# Side-chain replacements in a nanobody against GerQ

The target is the Bacillales spore coat protein GerQ: MTYYWTPPTQQMPSPPRREESYIENILRLNRGKPGVFYFSFDNAVNGQNTKAVRGVVEAAGRDHAIIRELKTDHRFLFPMIYFDYAEFDEELAYFTQTP

The starting binder is a 126-residue nanobody: EVQLVESGGGLVQPGGSLRLSCAASGFTFSDYWMSWVRQAPGKGLEWIGRIMGSGGTKYNPSLKSLVTISRDNSKNTLYLQMNSLRAEDTATYYCAREVFIPRPKRSIIRIILDYWGQGTTVTVSS

Predicted complex (target, then binder):
């Protein structure tokens, strides 16, 4: 079983964030952008407890994400609790401040 | 300001049970995922598990049979229930708040633990 978090870094943005901590909002803002999405689970299946999907976010809610795998067009429904991190091929849109 | 204060540590016999508490203030507790992390004397940090605002949990597989994480959002309190304790469970136990950090220029979303409590010490000994 590998590590699922890293120590704090100093890259944290300084603005107050009313919608902060809502991973589903970050994922929805970047829907359709290609990337690799990493999940890990607390129950191993056949010795495998991690999953990386090369795909796009199709949908995200407070408790789940739907990732469409690019090479197969297969959809994965992941409980959000298992999300580790994501790498995208292009710049991310970050939260949009609203008055 | 954000504060996290652990309590409930102490001396416990092998095979015993203990419930730790983490009192949170200075933020909307129910909006944040939370983690428990421990550090045995002379060792590195070991992640125990995390809990979503709505109560879903994920555990370190090596520990999941021994621990249960829960929260009471009405009391702004995070809990760690530990059972069947062994000497190797002797450690300082920390609660920490999780945040998701998009780094647009690096095209990555990461999870960090941005605030930690001071820790509560559990000693498992005869």
């Amino acid at each position: 079983m590998t590590y699922y978090w890293t120590p704090p870094t100093q890259q944290m943005p300084s603005p107050p964030r009313r919608e902060e901590s809502y991973i589903e909002n970050i994922l929805r803002l970047n829907r359709g952008k290609p990337g690799v999405f990493y999940f890990s689970f607390d129950n191993a299946v056949n010795g495998q407890n991690t999953k990386a999907v090369r795909g796009v976010v199709e949908a995200a809610g407070r408790d789940h994400a739907i990732i469409r795998e690019l090479k197969t067009d297969h959809r994965f429904l992941f409980p959000m609790i298992y999300f580790d991190y994501a790498e995208f091929d292009e710049e991310l849109a970050y939260f949009t401040q609203t008055p | 300001e954000v504060q996290l204060v652990e309590s409930g540590g102490g001396l416990v016999q092998p095979g015993g049970s203990l419930r730790l508490s983490c009192a949170a203030s200075g933020f909307t507790f129910s909006d944040y995922w939370m983690s428990w992390v421990r550090q045995a004397p002379g060792k590195g940090l070991e992640w125990i598990g995390r809990i979503m605002g709505s109560g879903g949990t994920k555990y370190n597989p090596s520990l999941k049979s021994l621990v249960t994480i829960s929260r009471d959002n009405s009391k702004n309190t995070l809990y760690l229930q530990m059972n069947s304790l062994r000497a190797e469970d002797t450690a300082t136990y920390y609660c920490a708040r999780e945040v998701f950090i998009p780094r647009p220029k690096r095209s990555i979303i990461r999870i960090i633990l941005d605030y930690w409590g001071q820790g509560t010490t559990v000693t498992v000994s005869s």

Residues are numbered sequentially along each chain, not by an antibody scheme. The site combines a hydrophobic patch, including GerQ Ile23, Ile26, Ile81 and Phe83, with a strand from Asp84 to Phe88. The binder's CDR3 loop lies along that strand, while CDR2 reaches target Ser40, Asp42 and Ile81.

All structures and binding changes here come from computation, not from the lab. Each variant is built on the baseline, the best design so far, and compared with it.

## Phe100Trp

One would expect Phe100Trp to bind about as tightly as the baseline. The larger CDR3 ring keeps target Ile23 and Phe83 and reaches Asp84, but binder Ile109 and Ile111 lose some packing. Gains and losses may cancel, and Phe100 stays.

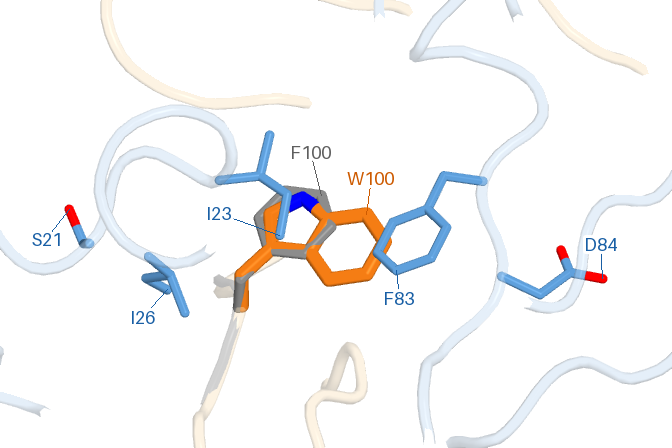
Phe100Trp near target Ile23, Phe83 and Asp84, with the old side chain gray, the new one orange and target residues blue. Here and below, any dashes link polar atoms that lie close in one sampled model; a bond that most other predictions lack is treated as absent in the text.

## Pro102Val

Against the target, Pro102Val is predicted to perform far better, and it becomes the baseline. Valine keeps proline's contact with target Ile26, adds Leu92 and Tyr94, and forms a backbone hydrogen bond with Arg18. The pose shifts, and binder Phe100 pairs with the backbone of target Glu20. Proline lacks an amide hydrogen and restricts the chain, so replacing it plausibly frees CDR3 to pair this way.

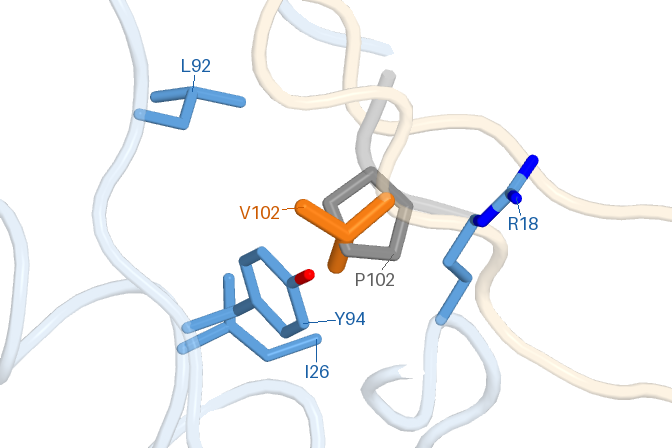
Pro102Val with target Arg18, Ile26, Leu92 and Tyr94.

## Ser30Thr/Asp31Asn/Thr57Ile

Predicted affinity for Ser30Thr/Asp31Asn/Thr57Ile goes down. In CDR1, position 30 still has no steady contact and 31 still bonds to target Tyr22, while CDR2 position 57 remains peripheral. The pose shifts and binder Phe100 loses its bond to target Glu20, though the local contacts do not explain why.

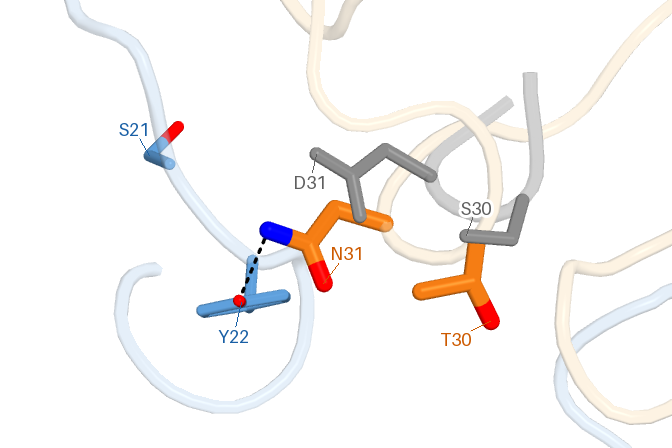
Asp31Asn and Ser30Thr with target Ser21 and Tyr22.

## Lys58Asn/Val99Ala/Ser107Gly

Lys58Asn/Val99Ala/Ser107Gly shows greatly reduced binding in the model. Neutral Asn58 in CDR2 gives up the salt bridge to target Asp84. In CDR3, Ala99 loses faint contacts, and Gly107 keeps only its backbone bond to target Phe88. Binder Val102 also loses its bond to target Arg18. This variant alone cannot apportion the blame.

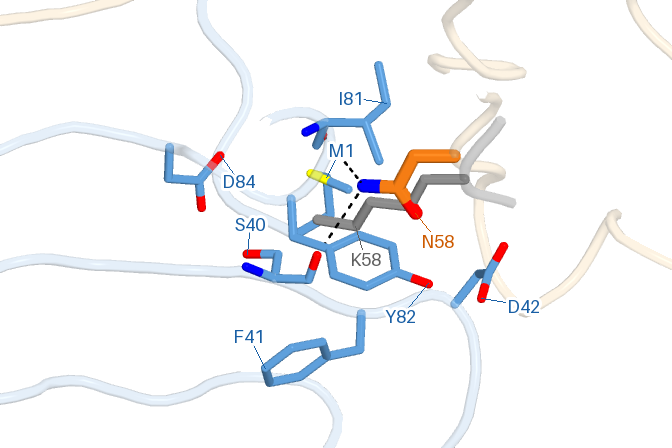
Lys58Asn with target Ser40, Tyr82 and Asp84.

## Lys58Asn/Ile101Leu/Ser107Gly

The binder is changed by Lys58Asn/Ile101Leu/Ser107Gly, and severe impairment of binding is predicted. No reliable pose emerges, so the new contacts are unknown. The original residues supply the salt bridge to target Asp84, packing against Glu19 and a hydrogen bond to Glu90, respectively.

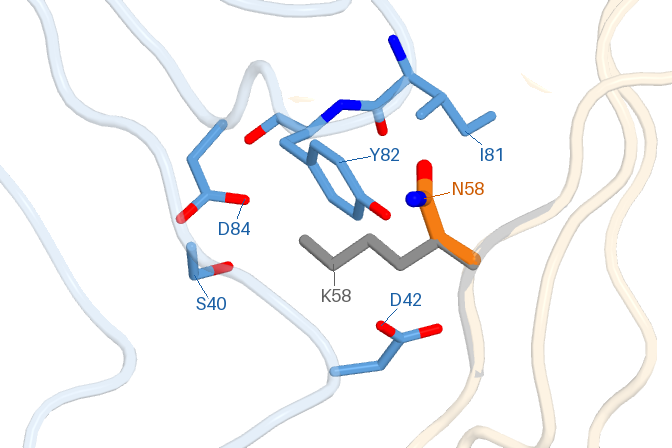
Lys58Asn, laid onto the baseline pose, with target Ser40, Tyr82 and Asp84.

## Ser107Leu/Ile109Thr

When you put Ser107Leu/Ile109Thr into the binder, predicted affinity falls sharply. The model cannot place this variant with confidence. Baseline Ile109 sits among target Ile26, Phe83, Phe88 and Leu92, a greasy pocket that probably suits the smaller, polar threonine poorly, although Leu107 may contribute.

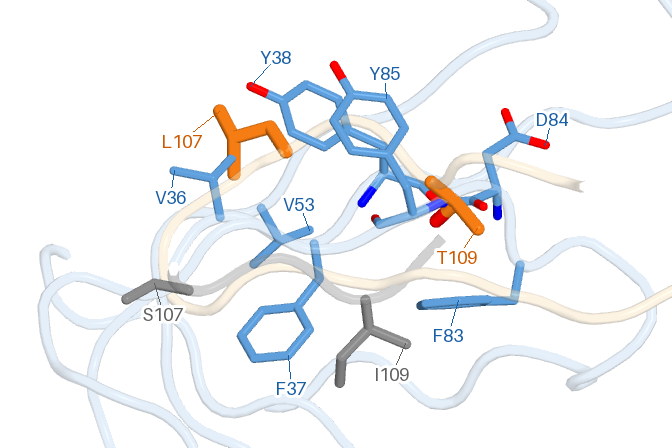
Ile109Thr and Ser107Leu, laid onto the baseline pose, with target Tyr38, Phe83 and Tyr85.

## Phe100Tyr/Lys105Ser/Ile109Leu

One would expect Phe100Tyr/Lys105Ser/Ile109Leu to bind more weakly than the baseline. In a shifted pose, Tyr100 loses packing against target Glu20, Ser21 and Phe83, and Ser105 drops a glancing contact with Glu91. Leu109 trades target Phe88 and Leu92 for Ile23 and Leu27. Even these conservative replacements seem to disturb the hydrophobic fit.

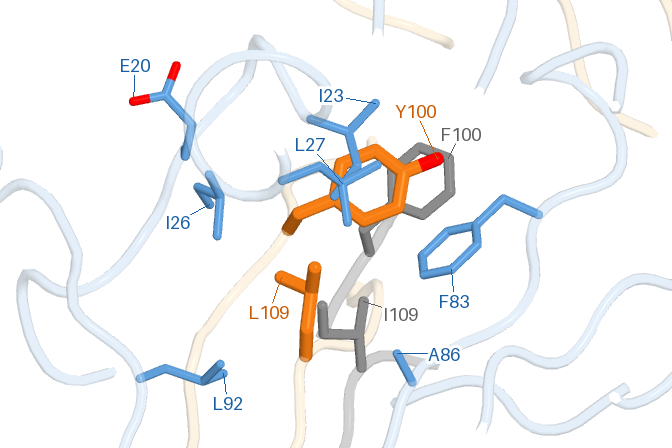
Ile109Leu and Phe100Tyr with target Ile23, Ile26, Leu27 and Phe83.

## Ser107Leu

Against the target, Ser107Leu alone is predicted to perform worse. Leucine keeps the backbone bond to target Phe88 but loses serine's bond to Glu90, and binder Ile109 comes away from target Leu92. Bulk may be awkward here. The drop is milder than with Ser107Leu/Ile109Thr, so Thr109 evidently adds its own cost.

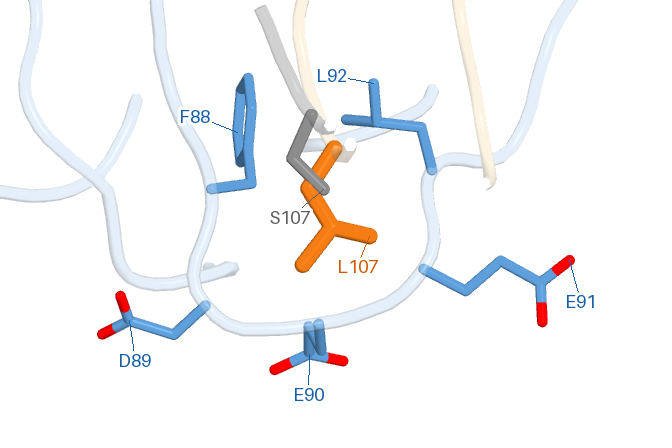
Ser107Leu with target Phe88, Glu90 and Leu92.

## Thr57Arg

Predicted affinity for Thr57Arg stays about the same. Both side chains only graze target Asp42 and Ile81, and the new charge forms no salt bridge. Thr57 is retained.

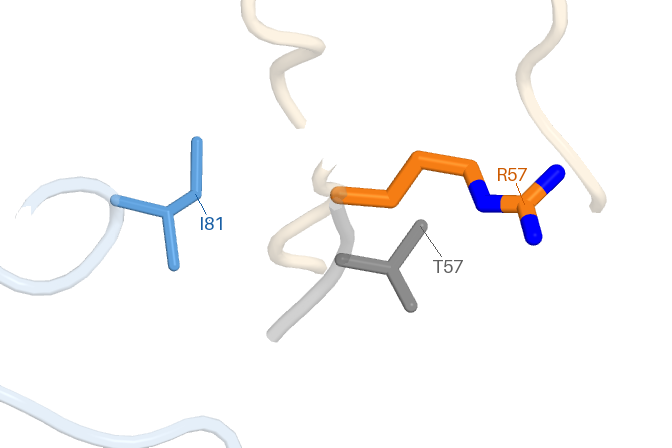
Thr57Arg with target Ile81.

## Ile101Leu/Ser107Gly/Leu113Met

Ile101Leu/Ser107Gly/Leu113Met shows improved binding in the model, and all three replacements enter the baseline. Leu101 exchanges packing against target Glu19 for a light touch on Arg18, Gly107 keeps the backbone bond to target Phe88, and position 113 still has no steady contact. Binder Ile109 gains target Ile23, but the contacts do not clearly explain the improvement.

The same Leu101 and Gly107 fare badly alongside Asn58, which points to Lys58Asn as the likely liability in that earlier variant.

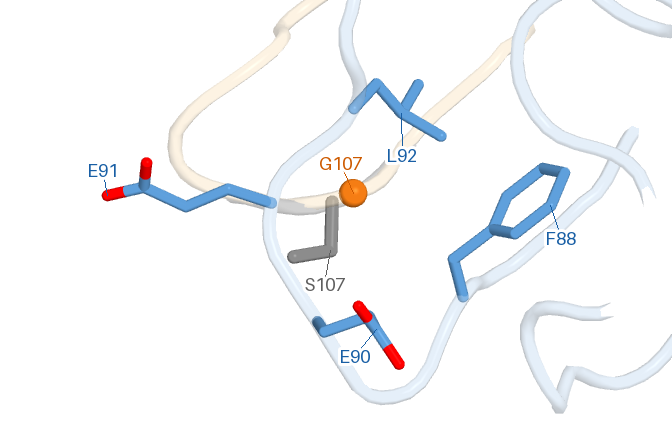
Ser107Gly with target Phe88, Glu90 and Leu92.

## Ile109Tyr

The binder is changed by Ile109Tyr, and a large loss of predicted binding follows. No dependable pose is found. Isoleucine fits among target Ile23, Ile26, Phe83, Phe88 and Leu92, where tyrosine's hydroxyl-bearing ring is probably too large or too polar.

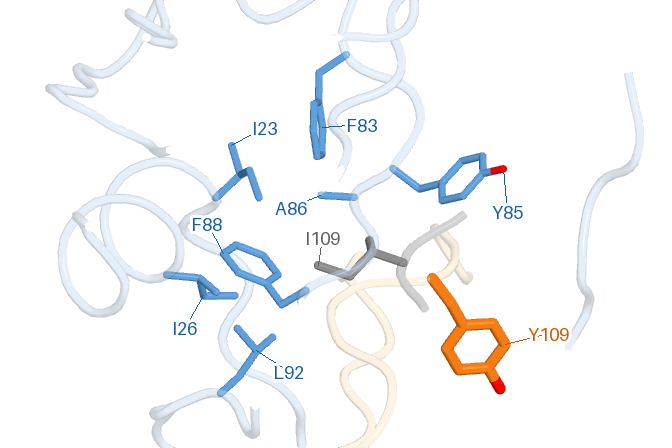
Ile109Tyr with target Ile23, Ile26, Phe83 and Phe88.

## Lys58Leu/Ile109Leu

When you put Lys58Leu/Ile109Leu into the binder, computed affinity falls steeply. The pose moves, and Leu58 loses lysine's bonds to target Ser40 and Asp84. Leu109 retains only target Ile23 and loses its backbone bond to Ala86. Two anchors are disturbed together, so neither takes sole blame.

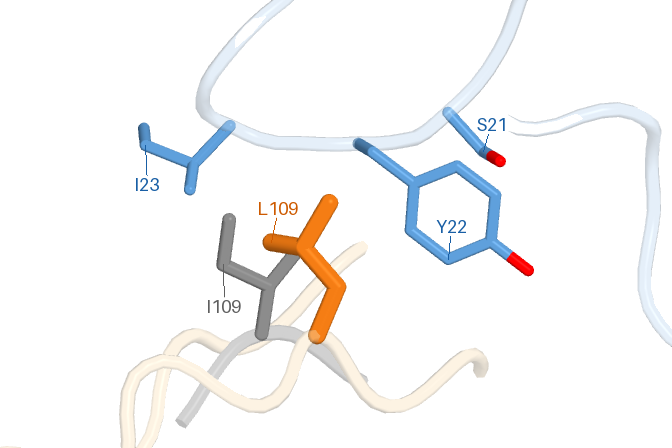
Ile109Leu with target Ser21, Tyr22 and Ile23, the old binder laid onto the new pose.

## Gly56Leu/Glu98Met

One would expect Gly56Leu/Glu98Met to bind more tightly, and the pair joins the baseline. In CDR2, Leu56 rests against target Ile81, which glycine hardly reaches. Position 98 has no steady contact before or after. Target Asp84 gains a salt bridge with binder Arg50 and a backbone bond with binder Ile111. Added hydrophobic cover is a plausible cause, but Met98 could also act indirectly.

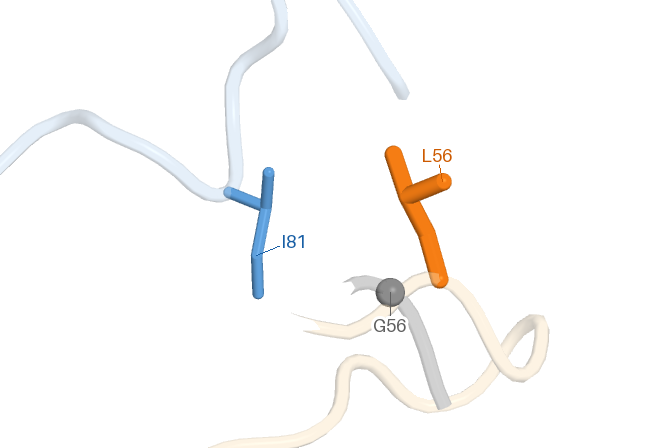
Gly56Leu with target Ile81.

## Lys58Asn/Val99Ala/Ile111Leu

Against the target, Lys58Asn/Val99Ala/Ile111Leu is predicted to perform on par with the baseline, which stands. Asn58 loses the salt bridge but bonds to the backbone of target Ser40, Asp42 and Ile81. Ala99 leaves target Glu19, and Leu111 preserves the pairing with target Asp84. Lys58 may matter less now that binder Arg50 also engages that acid.

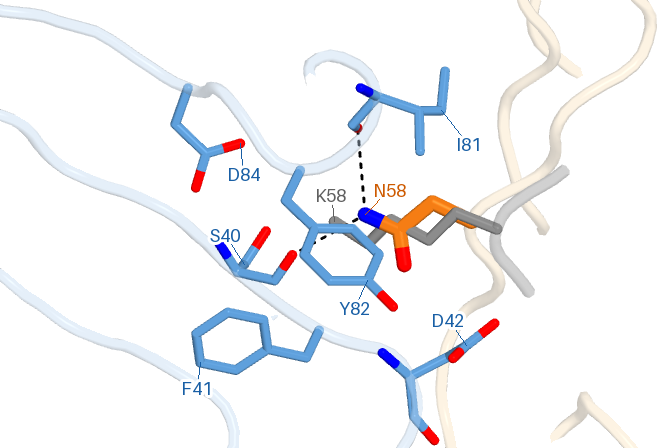
Lys58Asn with target Ser40, Asp42, Ile81 and Asp84.

## Ile109Pro

Predicted affinity for Ile109Pro goes far down. The model finds no convincing pose. Proline cannot donate a backbone hydrogen bond and has a different shape, so it probably disrupts both the pairing with target Ala86 and the pocket packing.

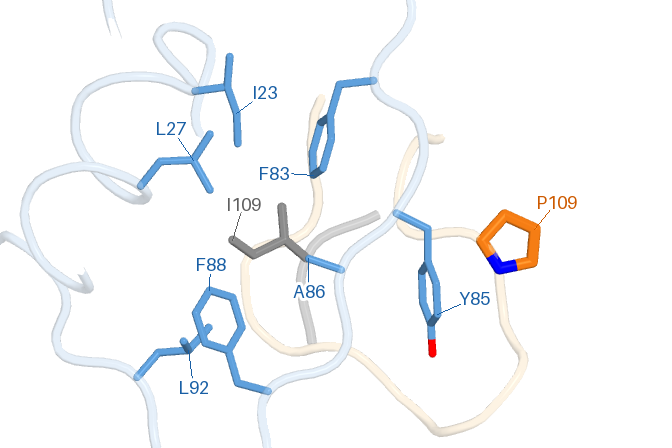
Ile109Pro, laid onto the baseline pose, with target Phe83, Ala86 and Phe88.

## Lys58Leu/Leu101Gln

Lys58Leu/Leu101Gln shows essentially unchanged binding in the model and is not carried forward. Leu58 gives up lysine's polar bonds but lies against target Ser40, Phe41, Asp42 and Tyr82. Gln101 leaves target Arg17 and just brushes Arg18. Again, this baseline seems able to spare the lysine.

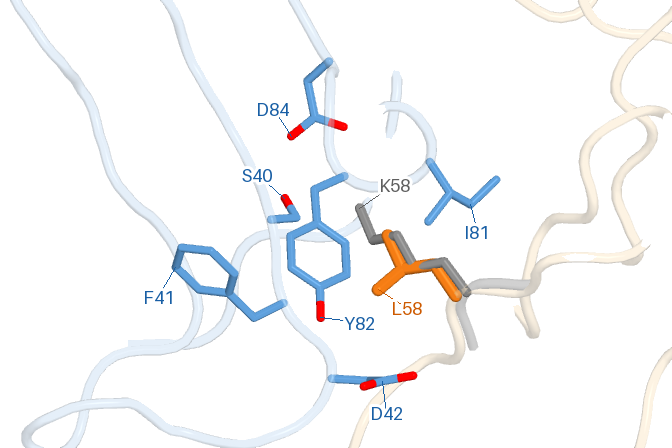
Lys58Leu with target Ser40, Phe41, Asp42 and Tyr82.

## Leu56Tyr/Ile111Tyr

The binder is changed by Leu56Tyr/Ile111Tyr, and the predicted result is weaker binding. Tyr56 contacts target Asp63 instead of Ile81, while Tyr111 still touches target Asp84 but loses the backbone bond. Either ring may be too bulky for its place.

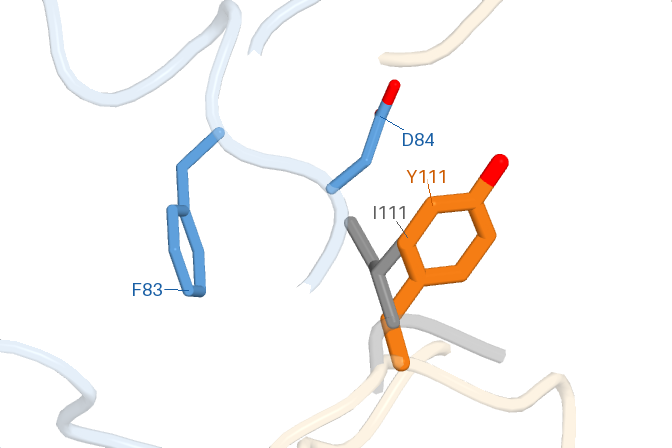
Ile111Tyr with target Phe83 and Asp84.

## Pro102Val/Ile101Leu/Ser107Gly/Leu113Met/Gly56Leu/Glu98Met

The best design carries these six replacements and is predicted to bind far better than the start, with a confidently modelled interface.

Its sequence is: EVQLVESGGGLVQPGGSLRLSCAASGFTFSDYWMSWVRQAPGKGLEWIGRIMGSGLTKYNPSLKSLVTISRDNSKNTLYLQMNSLRAEDTATYYCARMVFLVRPKRGIIRIIMDYWGQGTTVTVSS

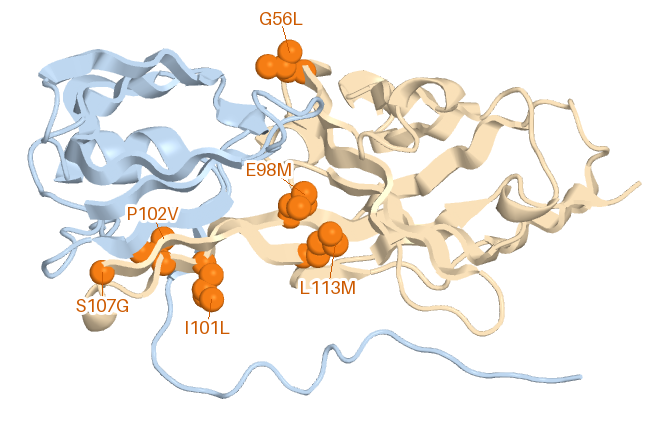
The final complex, with GerQ pale blue, the binder pale orange and side chains that differ from the start as orange spheres.

## What GerQ wants from a binder

The predictions favor a CDR3 that pairs backbone to backbone with two target strands. Binder positions 100 and 102 meet target Glu20 and Arg18, and positions 107, 109 and 111 meet target Phe88, Ala86 and Asp84. Valine is much preferred to proline at 102, and phenylalanine or tryptophan serves at 100. Position 107 favors a small residue, and 111 accepts isoleucine or leucine. Ile109 fills the hydrophobic pocket, and every variant replacing it fares worse.

In CDR2, the favored designs cover target Ile81 with an aliphatic side chain at 56 and offer target Asp84 a positive partner, through Lys58 or Arg50.

The predictions argue against proline at 102 or 109, tyrosine or threonine at 109, leucine at 107 and tyrosines together at 56 and 111. They also discourage removing Lys58 when no other binder residue balances the charge of target Asp84.